Engineer: The target's only tyrosine sits in a loop at the binding site, near a stretch of strand. The protein is a biotin-requiring enzyme from Eubacteriales, or possibly one domain of it.

Its sequence: MSAEATMMKAEYPGKILDIMVHEGDSITAGQPVVLLEVMKMENELLAPAGGVVEKIHVEKNNSVGAGDVLLTIR

The starting nanobody: EVQLLESGGGEVQPGGSLRLSCAASGFTFSSAAMSWYRQAPGKQREWVSTIPGGYMRNYAESVKGRFTISRDNAKNTLYLQMSSLRAEDTAVYYCAKVKNDDDPGGQGEEDMDYWGQGTLVTVKP

Co-folded model of the target and the binder:
């Protein structure tokens, strides 16, 4: 079986304030990649794994729900 | 009963590092959002950092880039790794449990239901 991409998902509903990476970027596990507003606080969302950002599924100012995919990391 | 026990405080030179720990019991630690607060002498207690979930962290502007909040759910322990310490970081540091209601990411003291006793961090001038 081929290695599978990692899907980074929102843990809480919120509003995307910033996306700190671009498709094609190399990132490391624990790197801040998205800024999400949850209950009036800015939260740094950290990459769950290192790799290359394959796809960004959200845009700045989007609202997301818990479980929504934010990034795909290969 | 819920208990939160901080440790790891001490005296350190400017630019130094300390790791604070908070041992938690009496609740399901892995599902709770946890916070650190601090109170300098003569000042109000101020929010430092919250870890609402496993891959989500937030910080007060004054500590961003210098402090890292983390947790070990297998040990029921919350951590605050502090580096590049400054005199203004001198304070009693408190571990707090965020209420498990509709506002798990709040920054106000009213959003916390349990507090530890605190651990003193002194950064020498």
């Amino acid at each position: 079986m081929s290695a599978e991409a990692t899907m980074m998902k929102a843990e809480y509903p919120g509003k995307i304030l910033d996306i700190m990476v671009h498709e094609g970027d190399s990132i490391t596990a624990g790197q801040p990649v998205v800024l999400l507003e949850v209950m009036k606080m800015e939260n740094e969302l950290l990459a769950p794994a290192g790799g290359v950002v394959e796809k960004i599924h959200v845009e700045k100012n989007n609202s997301v729900g818990a479980g929504d995919v934010l990034l795909t990391i290969r | 009963e819920v208990q939160l026990l901080e440790s790891g405080g001490g005296e350190v030179q400017p630019g130094g590092s300390l790791r604070l720990s908070c041992a938690a019991s009496g609740f399901t630690f892995s599902s709770a959002a946890m916070s650190w607060y601090r109170q300098a002498p003569g000042k109000q207690r101020e929010w430092v950092s919250t870890i609402p979930g496993g891959y989500m962290r937030n910080y007060a502007e004054s500590v961003k880039g210098r402090f890292t909040i983390s947790r070990d759910n297998a040990k029921n322990t919350l951590y605050l790794q502090m580096s590049s310490l400054r005199a203004e970081d001198t304070a009693v540091y408190y571990c707090a449990k965020v209420k498990n209601d509709d506002d798990p990411g709040g920054q106000g003291e009213e959003d916390m239901d349990y507090w530890g006793q605190g651990t003193l961090v002194t950064v020498k001038p």

How do the two meet?

Analyst: Every structure and binding outcome here is a computer prediction, not a measurement. Numbering runs sequentially along each chain, with no antibody scheme. The binder's CDR2 lies along the strand, Tyr55 and Arg57 pairing backbones with target Leu46 and Glu44. Binder Met56 rests against target Tyr12, Asn43 and Leu45, and binder Asn58 hydrogen-bonds to that same Asn43. CDR3 reaches target Tyr12, Met39 and Met41, the last also met by framework Trp47.

Engineer: Summarise what G54E/D101P means for binding.

Analyst: Enhanced binding is predicted, and this variant becomes the parent. In CDR3, Pro101 gains a backbone hydrogen bond to target Tyr12, where aspartate had no lasting contact. In CDR2, Glu54 grazes target Leu46, as glycine grazed Glu11. Binder Met56 adds target Val38, while Tyr55 loses its bond to target Glu11 and Pro104 leaves target Met39. Either mutation could be responsible.

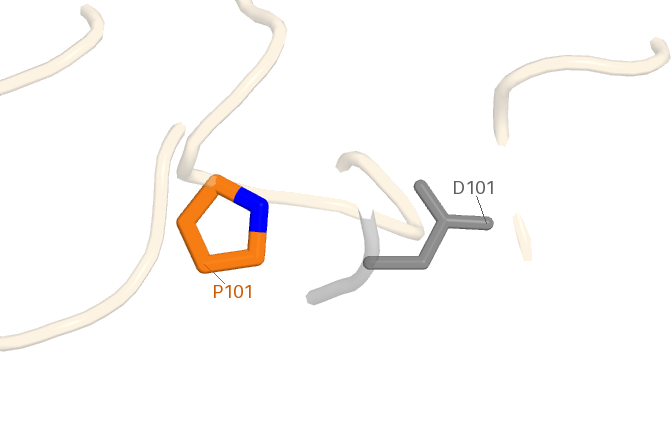
D101P, with the old binder laid onto the new pose, the old side chain gray and the new orange; target residues, blue in close-ups, are too distant to draw. Only one of the repeated predictions is pictured each time, with dashes for its possible hydrogen bonds; only those that persist from model to model count as bonds in the text.

Engineer: Does N58D bind less well than the parent?

Analyst: Yes, far less well, by prediction. Binder Asn58 lies against target Met41 and hydrogen-bonds to Asn43, whereas the aspartate variant cannot be placed reliably. Aspartate keeps the size but adds a charge and cannot donate a side-chain hydrogen bond, which may suit this spot poorly.

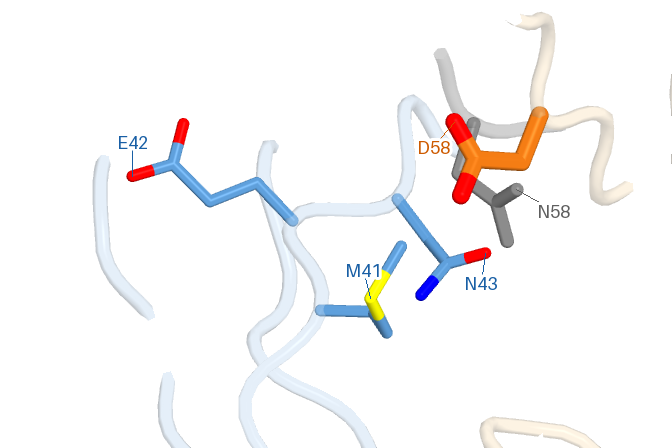
N58D beside target Met41, Glu42 and Asn43.

Engineer: Would Y55L/R57S tighten or loosen the grip?

Analyst: Loosen it greatly, in the model. In the parent, Tyr55 leans on target Pro48, and Arg57 lies against target Leu46 while forming a salt bridge with Glu44. Serine can supply neither that reach nor that charge, but with no dependable structure the blame is hard to divide.

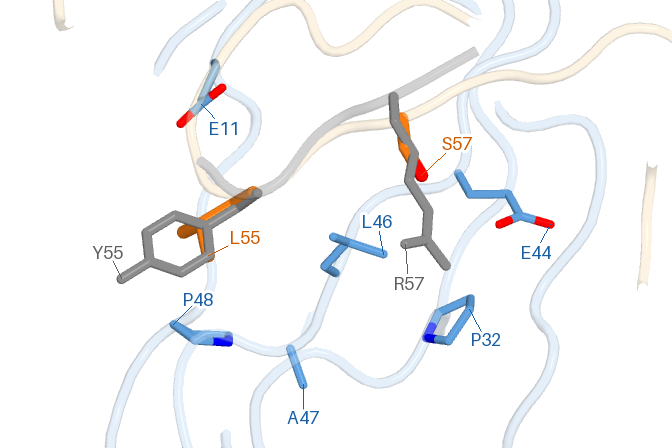
Y55L/R57S with target Glu44, Leu46 and Pro48.

Engineer: Does Y55F/D102Y show enhanced affinity over the parent?

Analyst: No, predicted affinity is comparable, and the parent stays. Phe55 keeps the backbone bond to target Leu46 and the contact with Pro48, so the tyrosine hydroxyl looks dispensable. Binder position 102 only brushes target Tyr12 with either side chain.

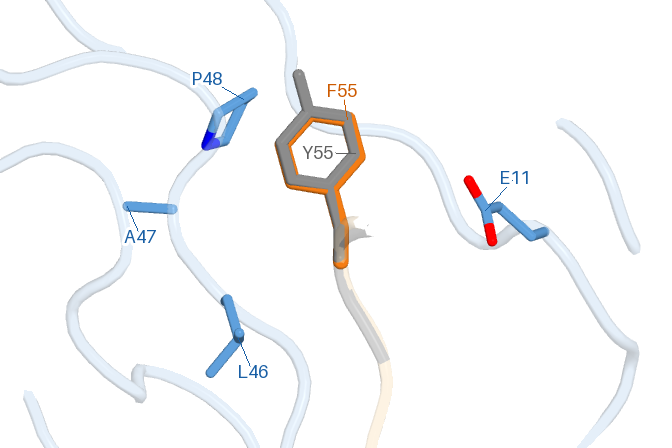
Y55F near target Glu11, Leu46 and Pro48.

Engineer: What does G53S/P104V do to the strength of the complex?

Analyst: It is predicted to strengthen it, and both mutations carry forward. In CDR2, Ser53 hydrogen-bonds to target Glu11, where glycine held nothing steadily. In CDR3, Val104 keeps proline's contact with target Tyr12 and adds Val38, although binder Asp103 leaves target Met39. The polar bond and the nonpolar contact are both plausible contributors.

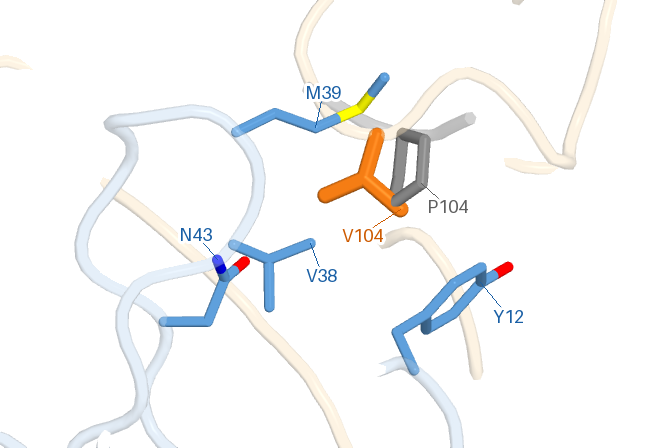
P104V among target Tyr12, Val38 and Met39.

Engineer: What is the binding consequence of Y55S/D103I?

Analyst: Reduced binding, as modelled. Ser55 retains the backbone pairing and gains a hydrogen bond to target Glu11, but no longer covers Pro48. Binder position 103 has no stable contact before or after, so the lost packing is the likelier cause.

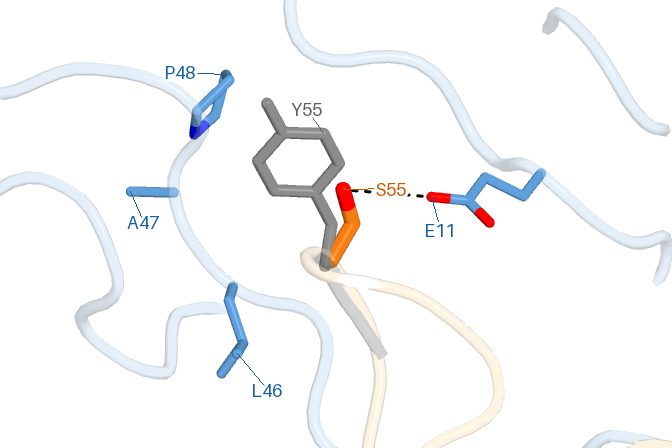
Y55S near target Glu11, Leu46 and Pro48.

Engineer: Does E54T/M56I bind less well than the parent?

Analyst: Yes, predicted binding falls sharply, and no trustworthy pose emerges. Glu54 only skims target Leu46, but Met56 nestles among target Tyr12, Val38, Asn43 and Leu45. Isoleucine, branched close to the backbone, may fit poorly where flexible methionine sits, though threonine could contribute.

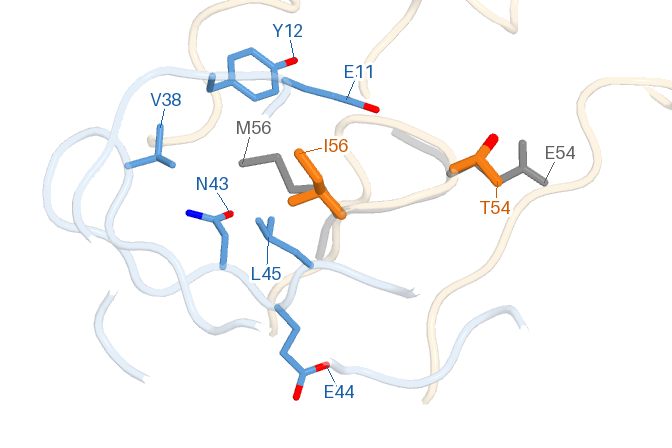
E54T/M56I with target Tyr12, Val38, Asn43 and Leu45.

Engineer: Would D103L/V104P tighten or loosen the grip?

Analyst: Neither, the model suggests, so the parent stands. Leu103 just brushes target Tyr12, and the restored Pro104 meets target Tyr12 and Val38 as valine does, plus Met39. Valine thus seems unnecessary, which points indirectly to Ser53 for the earlier gain.

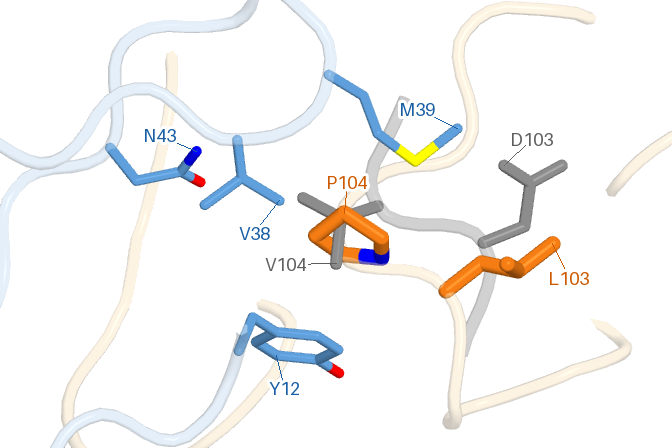
D103L/V104P with target Tyr12, Val38 and Met39.

Engineer: Does R57S/N58R show enhanced affinity?

Analyst: No, computed affinity is greatly diminished. Arg58 preserves asparagine's contacts with target Met41 and Asn43, and binder Tyr59 now touches target Glu44. Ser57 keeps its backbone bond but loses the salt bridge to target Glu44 and the packing against Leu46, making it the stronger suspect.

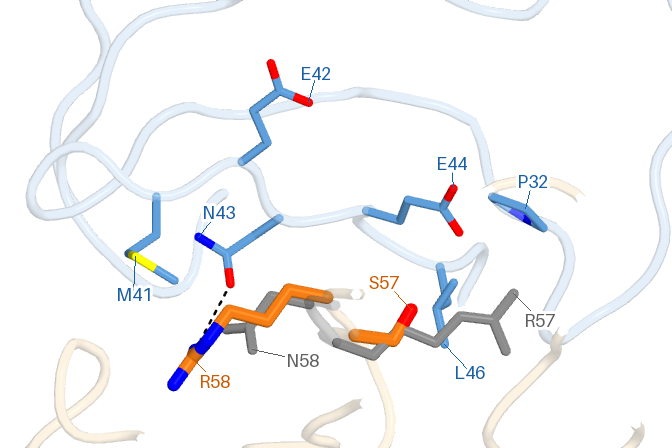
R57S/N58R with target Met41, Asn43, Glu44 and Leu46.

Engineer: What does P52H/Y55E do to the strength of the complex?

Analyst: Weakens it, by prediction. Glu55 still meets target Leu46 and Pro48, but brings a negative charge close to target Glu11. That repulsion may outweigh a new hydrogen bond from binder Asp102 to target Tyr12. His52 makes a glancing contact with target Asn43, where proline had no steady partner.

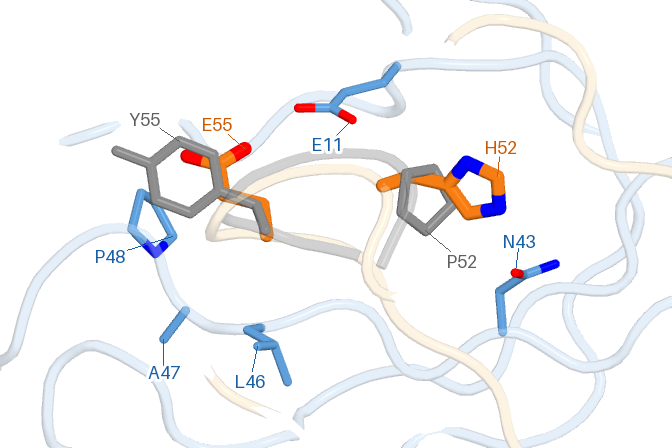
P52H/Y55E with target Glu11, Asn43, Leu46 and Pro48.

Engineer: Summarise the effect of S53H/M56F on binding.

Analyst: Much reduced binding is expected. His53 keeps the hydrogen bond to target Glu11 and also presses against it, Phe56 touches the same residues as methionine, and Tyr55 adds packing with target Leu46. The contacts do not explain the drop, though the rigid rings might crowd the interface.

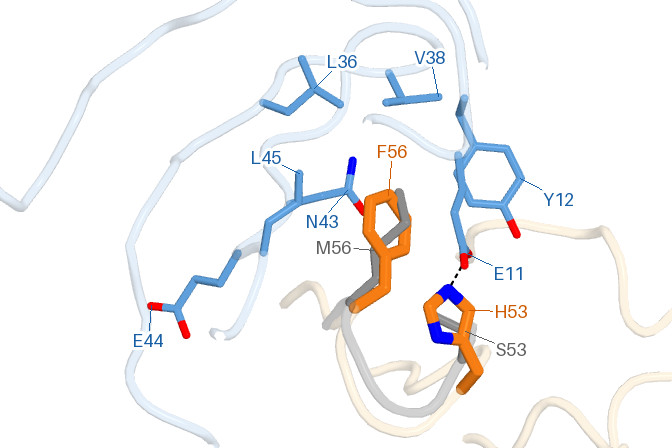
S53H/M56F with target Glu11, Tyr12, Val38 and Leu45.

Engineer: Does G105F bind less well than the parent?

Analyst: No, it is predicted to bind better, and becomes the parent. Gly105 in CDR3 scarcely reaches target Met39 and Met41, whereas phenylalanine spreads across both, along with Tyr12 and Val38. Binder Val104 gives up target Val38. This lone mutation earns the credit, probably because the ring buries a hydrophobic patch that glycine cannot cover.

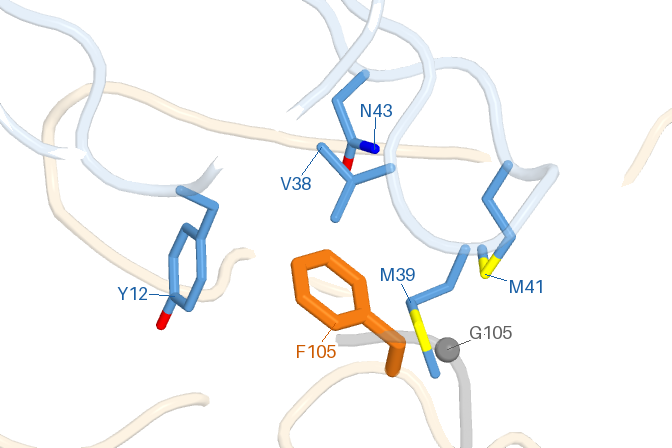
G105F among target Tyr12, Val38, Met39 and Met41.

Engineer: Would S53G/F105Y tighten or loosen the grip?

Analyst: Loosen it a great deal, as computed. Gly53 forfeits the hydrogen bond to target Glu11. Tyr105 keeps target Val38 and Met39 but loses Tyr12 and Met41. Both binder loops give something up, so neither mutation can be singled out.

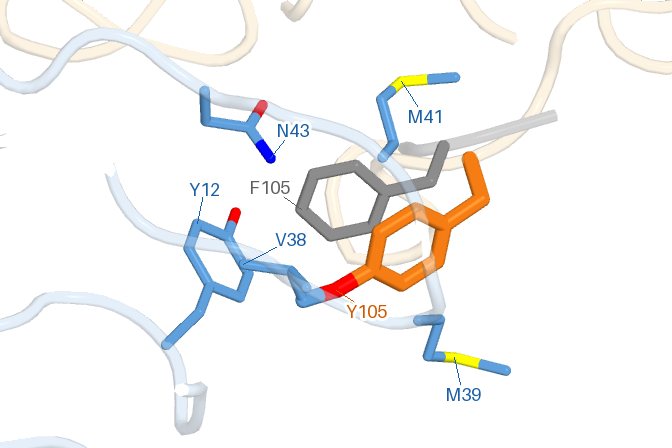
F105Y among target Tyr12, Val38, Met39 and Met41.

Engineer: Does M56L/R57H show enhanced affinity over the parent?

Analyst: No, predicted affinity is far lower, with no reliable placement. Leucine reshapes the side chain lying among target Tyr12, Val38, Asn43 and Leu45. Histidine, shorter and mostly neutral, is unlikely to replace arginine's salt bridge to target Glu44. Either could matter.

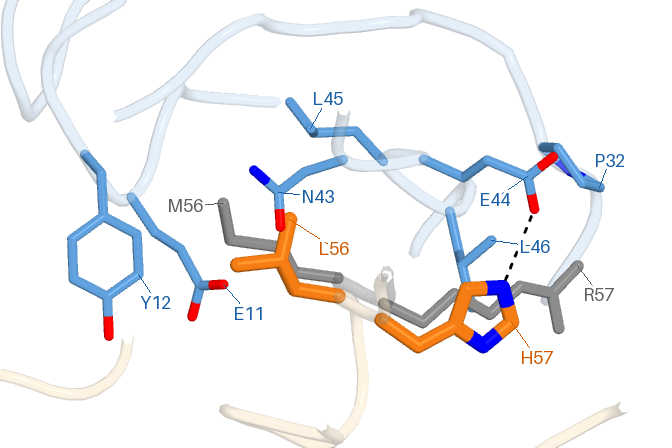
M56L/R57H with target Tyr12, Glu44, Leu45 and Leu46.

Engineer: What does N58P/V104A do to the complex?

Analyst: Weakens it severely in the model, leaving the pose uncertain. The parent's Val104 only grazes target Tyr12, so suspicion falls on binder position 58. Proline removes the amide that bonds to target Asn43 and constrains the backbone beside the strand pairing.

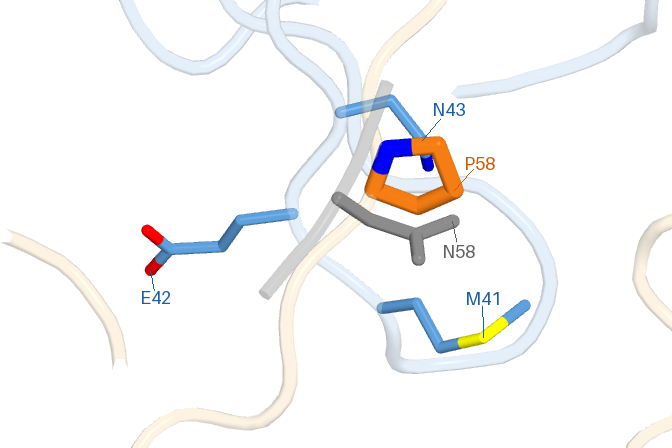
N58P beside target Met41, Glu42 and Asn43.

Engineer: Summarise the binding consequence of Y55M/R57Y.

Analyst: Greatly reduced binding is predicted, without a credible structure to inspect. Met55 might still cover target Pro48, but Tyr57 has no positive charge to offer target Glu44. That fits the other Arg57 replacements, though each comes with a second mutation.

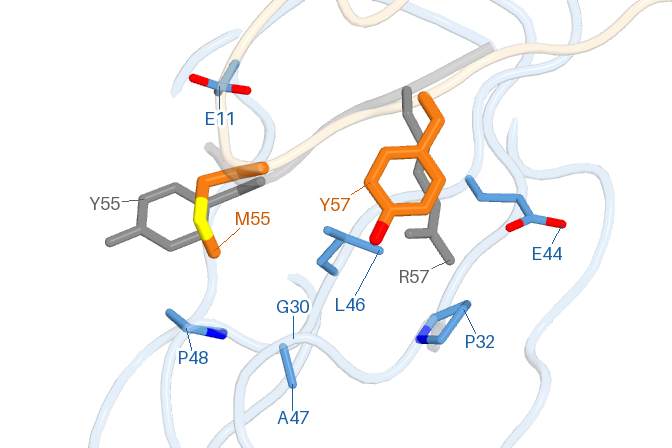
Y55M/R57Y with target Glu44, Leu46 and Pro48.

Engineer: Does R57M alone bind less well than the parent?

Analyst: Yes, far less well, by prediction. Met57 keeps the backbone bond and lies against target Glu44 and Leu46, and binder Tyr55 also gains packing on that leucine. The salt bridge is what disappears, which suggests that a long nonpolar chain cannot stand in for arginine's charge.

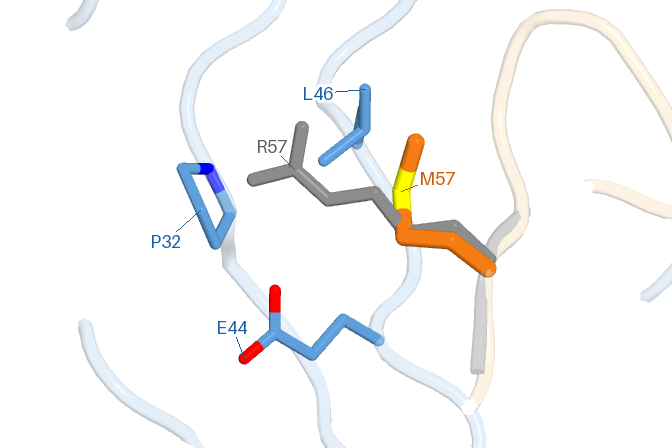
R57M with target Pro32, Glu44 and Leu46.

Engineer: Would Y55V tighten or loosen the grip?

Analyst: Likely neither, as modelled, and the parent keeps tyrosine. Val55 maintains the backbone bond to target Leu46 and the contact with Pro48, and also touches Glu11. A modest nonpolar side chain seems sufficient here, with no need for a ring.

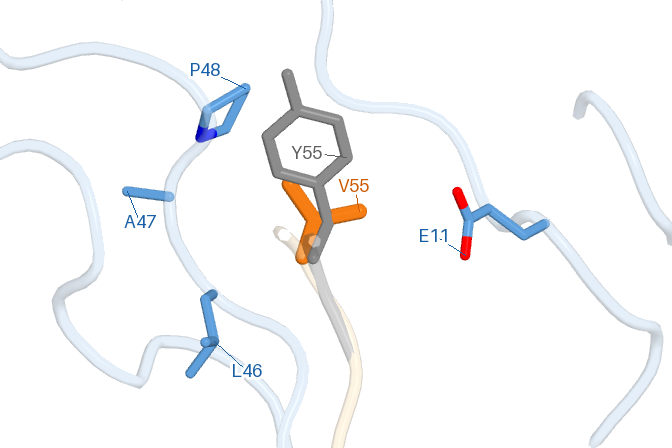
Y55V near target Glu11, Leu46 and Pro48.

Engineer: Does M56Y/F105Y show enhanced affinity?

Analyst: No, predicted affinity is diminished. Tyr56 hydrogen-bonds to the backbone of target Glu11 and reaches Leu36, but loses Val38. Tyr105 trades target Tyr12 for packing and a hydrogen bond with Asn43. The new polar bonds may not repay the cost of burying hydroxyls and disturbing nonpolar contacts, though the mutations' shares are unknown.

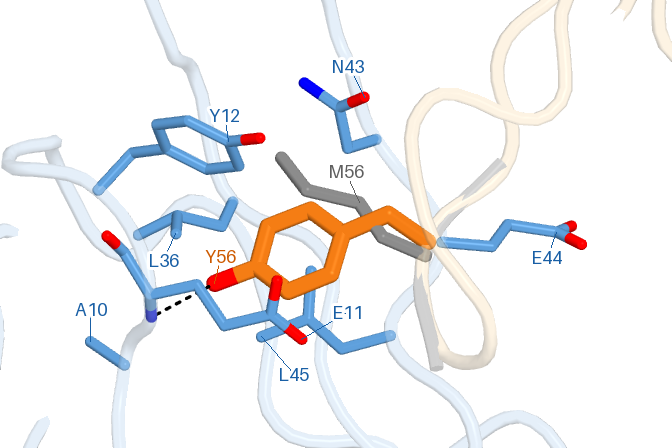
M56Y with target Glu11, Tyr12, Leu36, Asn43 and Leu45.

Engineer: Which design ranks highest overall?

Analyst: The one carrying G53S/G54E/D101P/P104V/G105F, predicted to bind far better than the start, with a confidently modelled interface.

Its sequence: EVQLLESGGGEVQPGGSLRLSCAASGFTFSSAAMSWYRQAPGKQREWVSTIPSEYMRNYAESVKGRFTISRDNAKNTLYLQMSSLRAEDTAVYYCAKVKNPDDVFGQGEEDMDYWGQGTLVTVKP

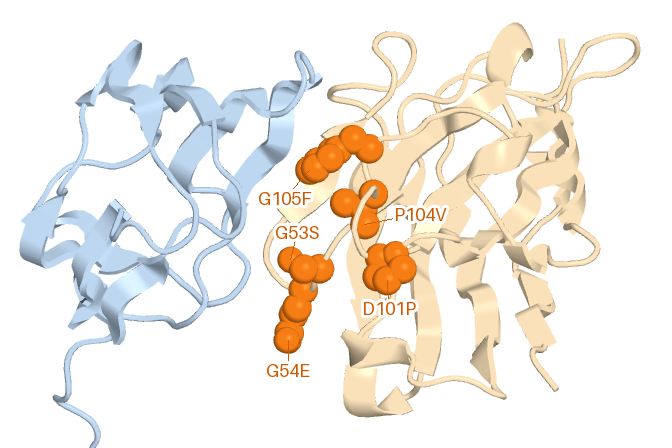
The whole final complex, target pale blue and binder pale orange, with side chains that differ from the start as orange spheres.

Engineer: What does this target want from a binder?

Analyst: The predictions favor a CDR2 that pairs its backbone with target Glu44 and Leu46, and a CDR3 that covers the hydrophobic patch of target Tyr12, Val38, Met39 and Met41. Single mutations give the clearest support to binder Arg57 for its salt bridge, Asn58 for its neutral amide against target Asn43, and Phe105 for its nonpolar ring on the patch.

Paired mutations suggest, less firmly, keeping flexible Met56 and a small hydrogen-bonding residue, Ser53, facing target Glu11. Binder position 55 accepts tyrosine, phenylalanine or valine against target Pro48, and positions 102 to 104 show some tolerance. Binder Trp47 and Gln107 meet target Met41, and binder Lys64 forms a salt bridge with target Glu42, but no variant tests them.

In the binder, the predictions argue against losing the charge at 57, against aspartate or proline at 58 and, more tentatively, against serine or glutamate at 55, branched or aromatic residues at 56, and tyrosine at 105.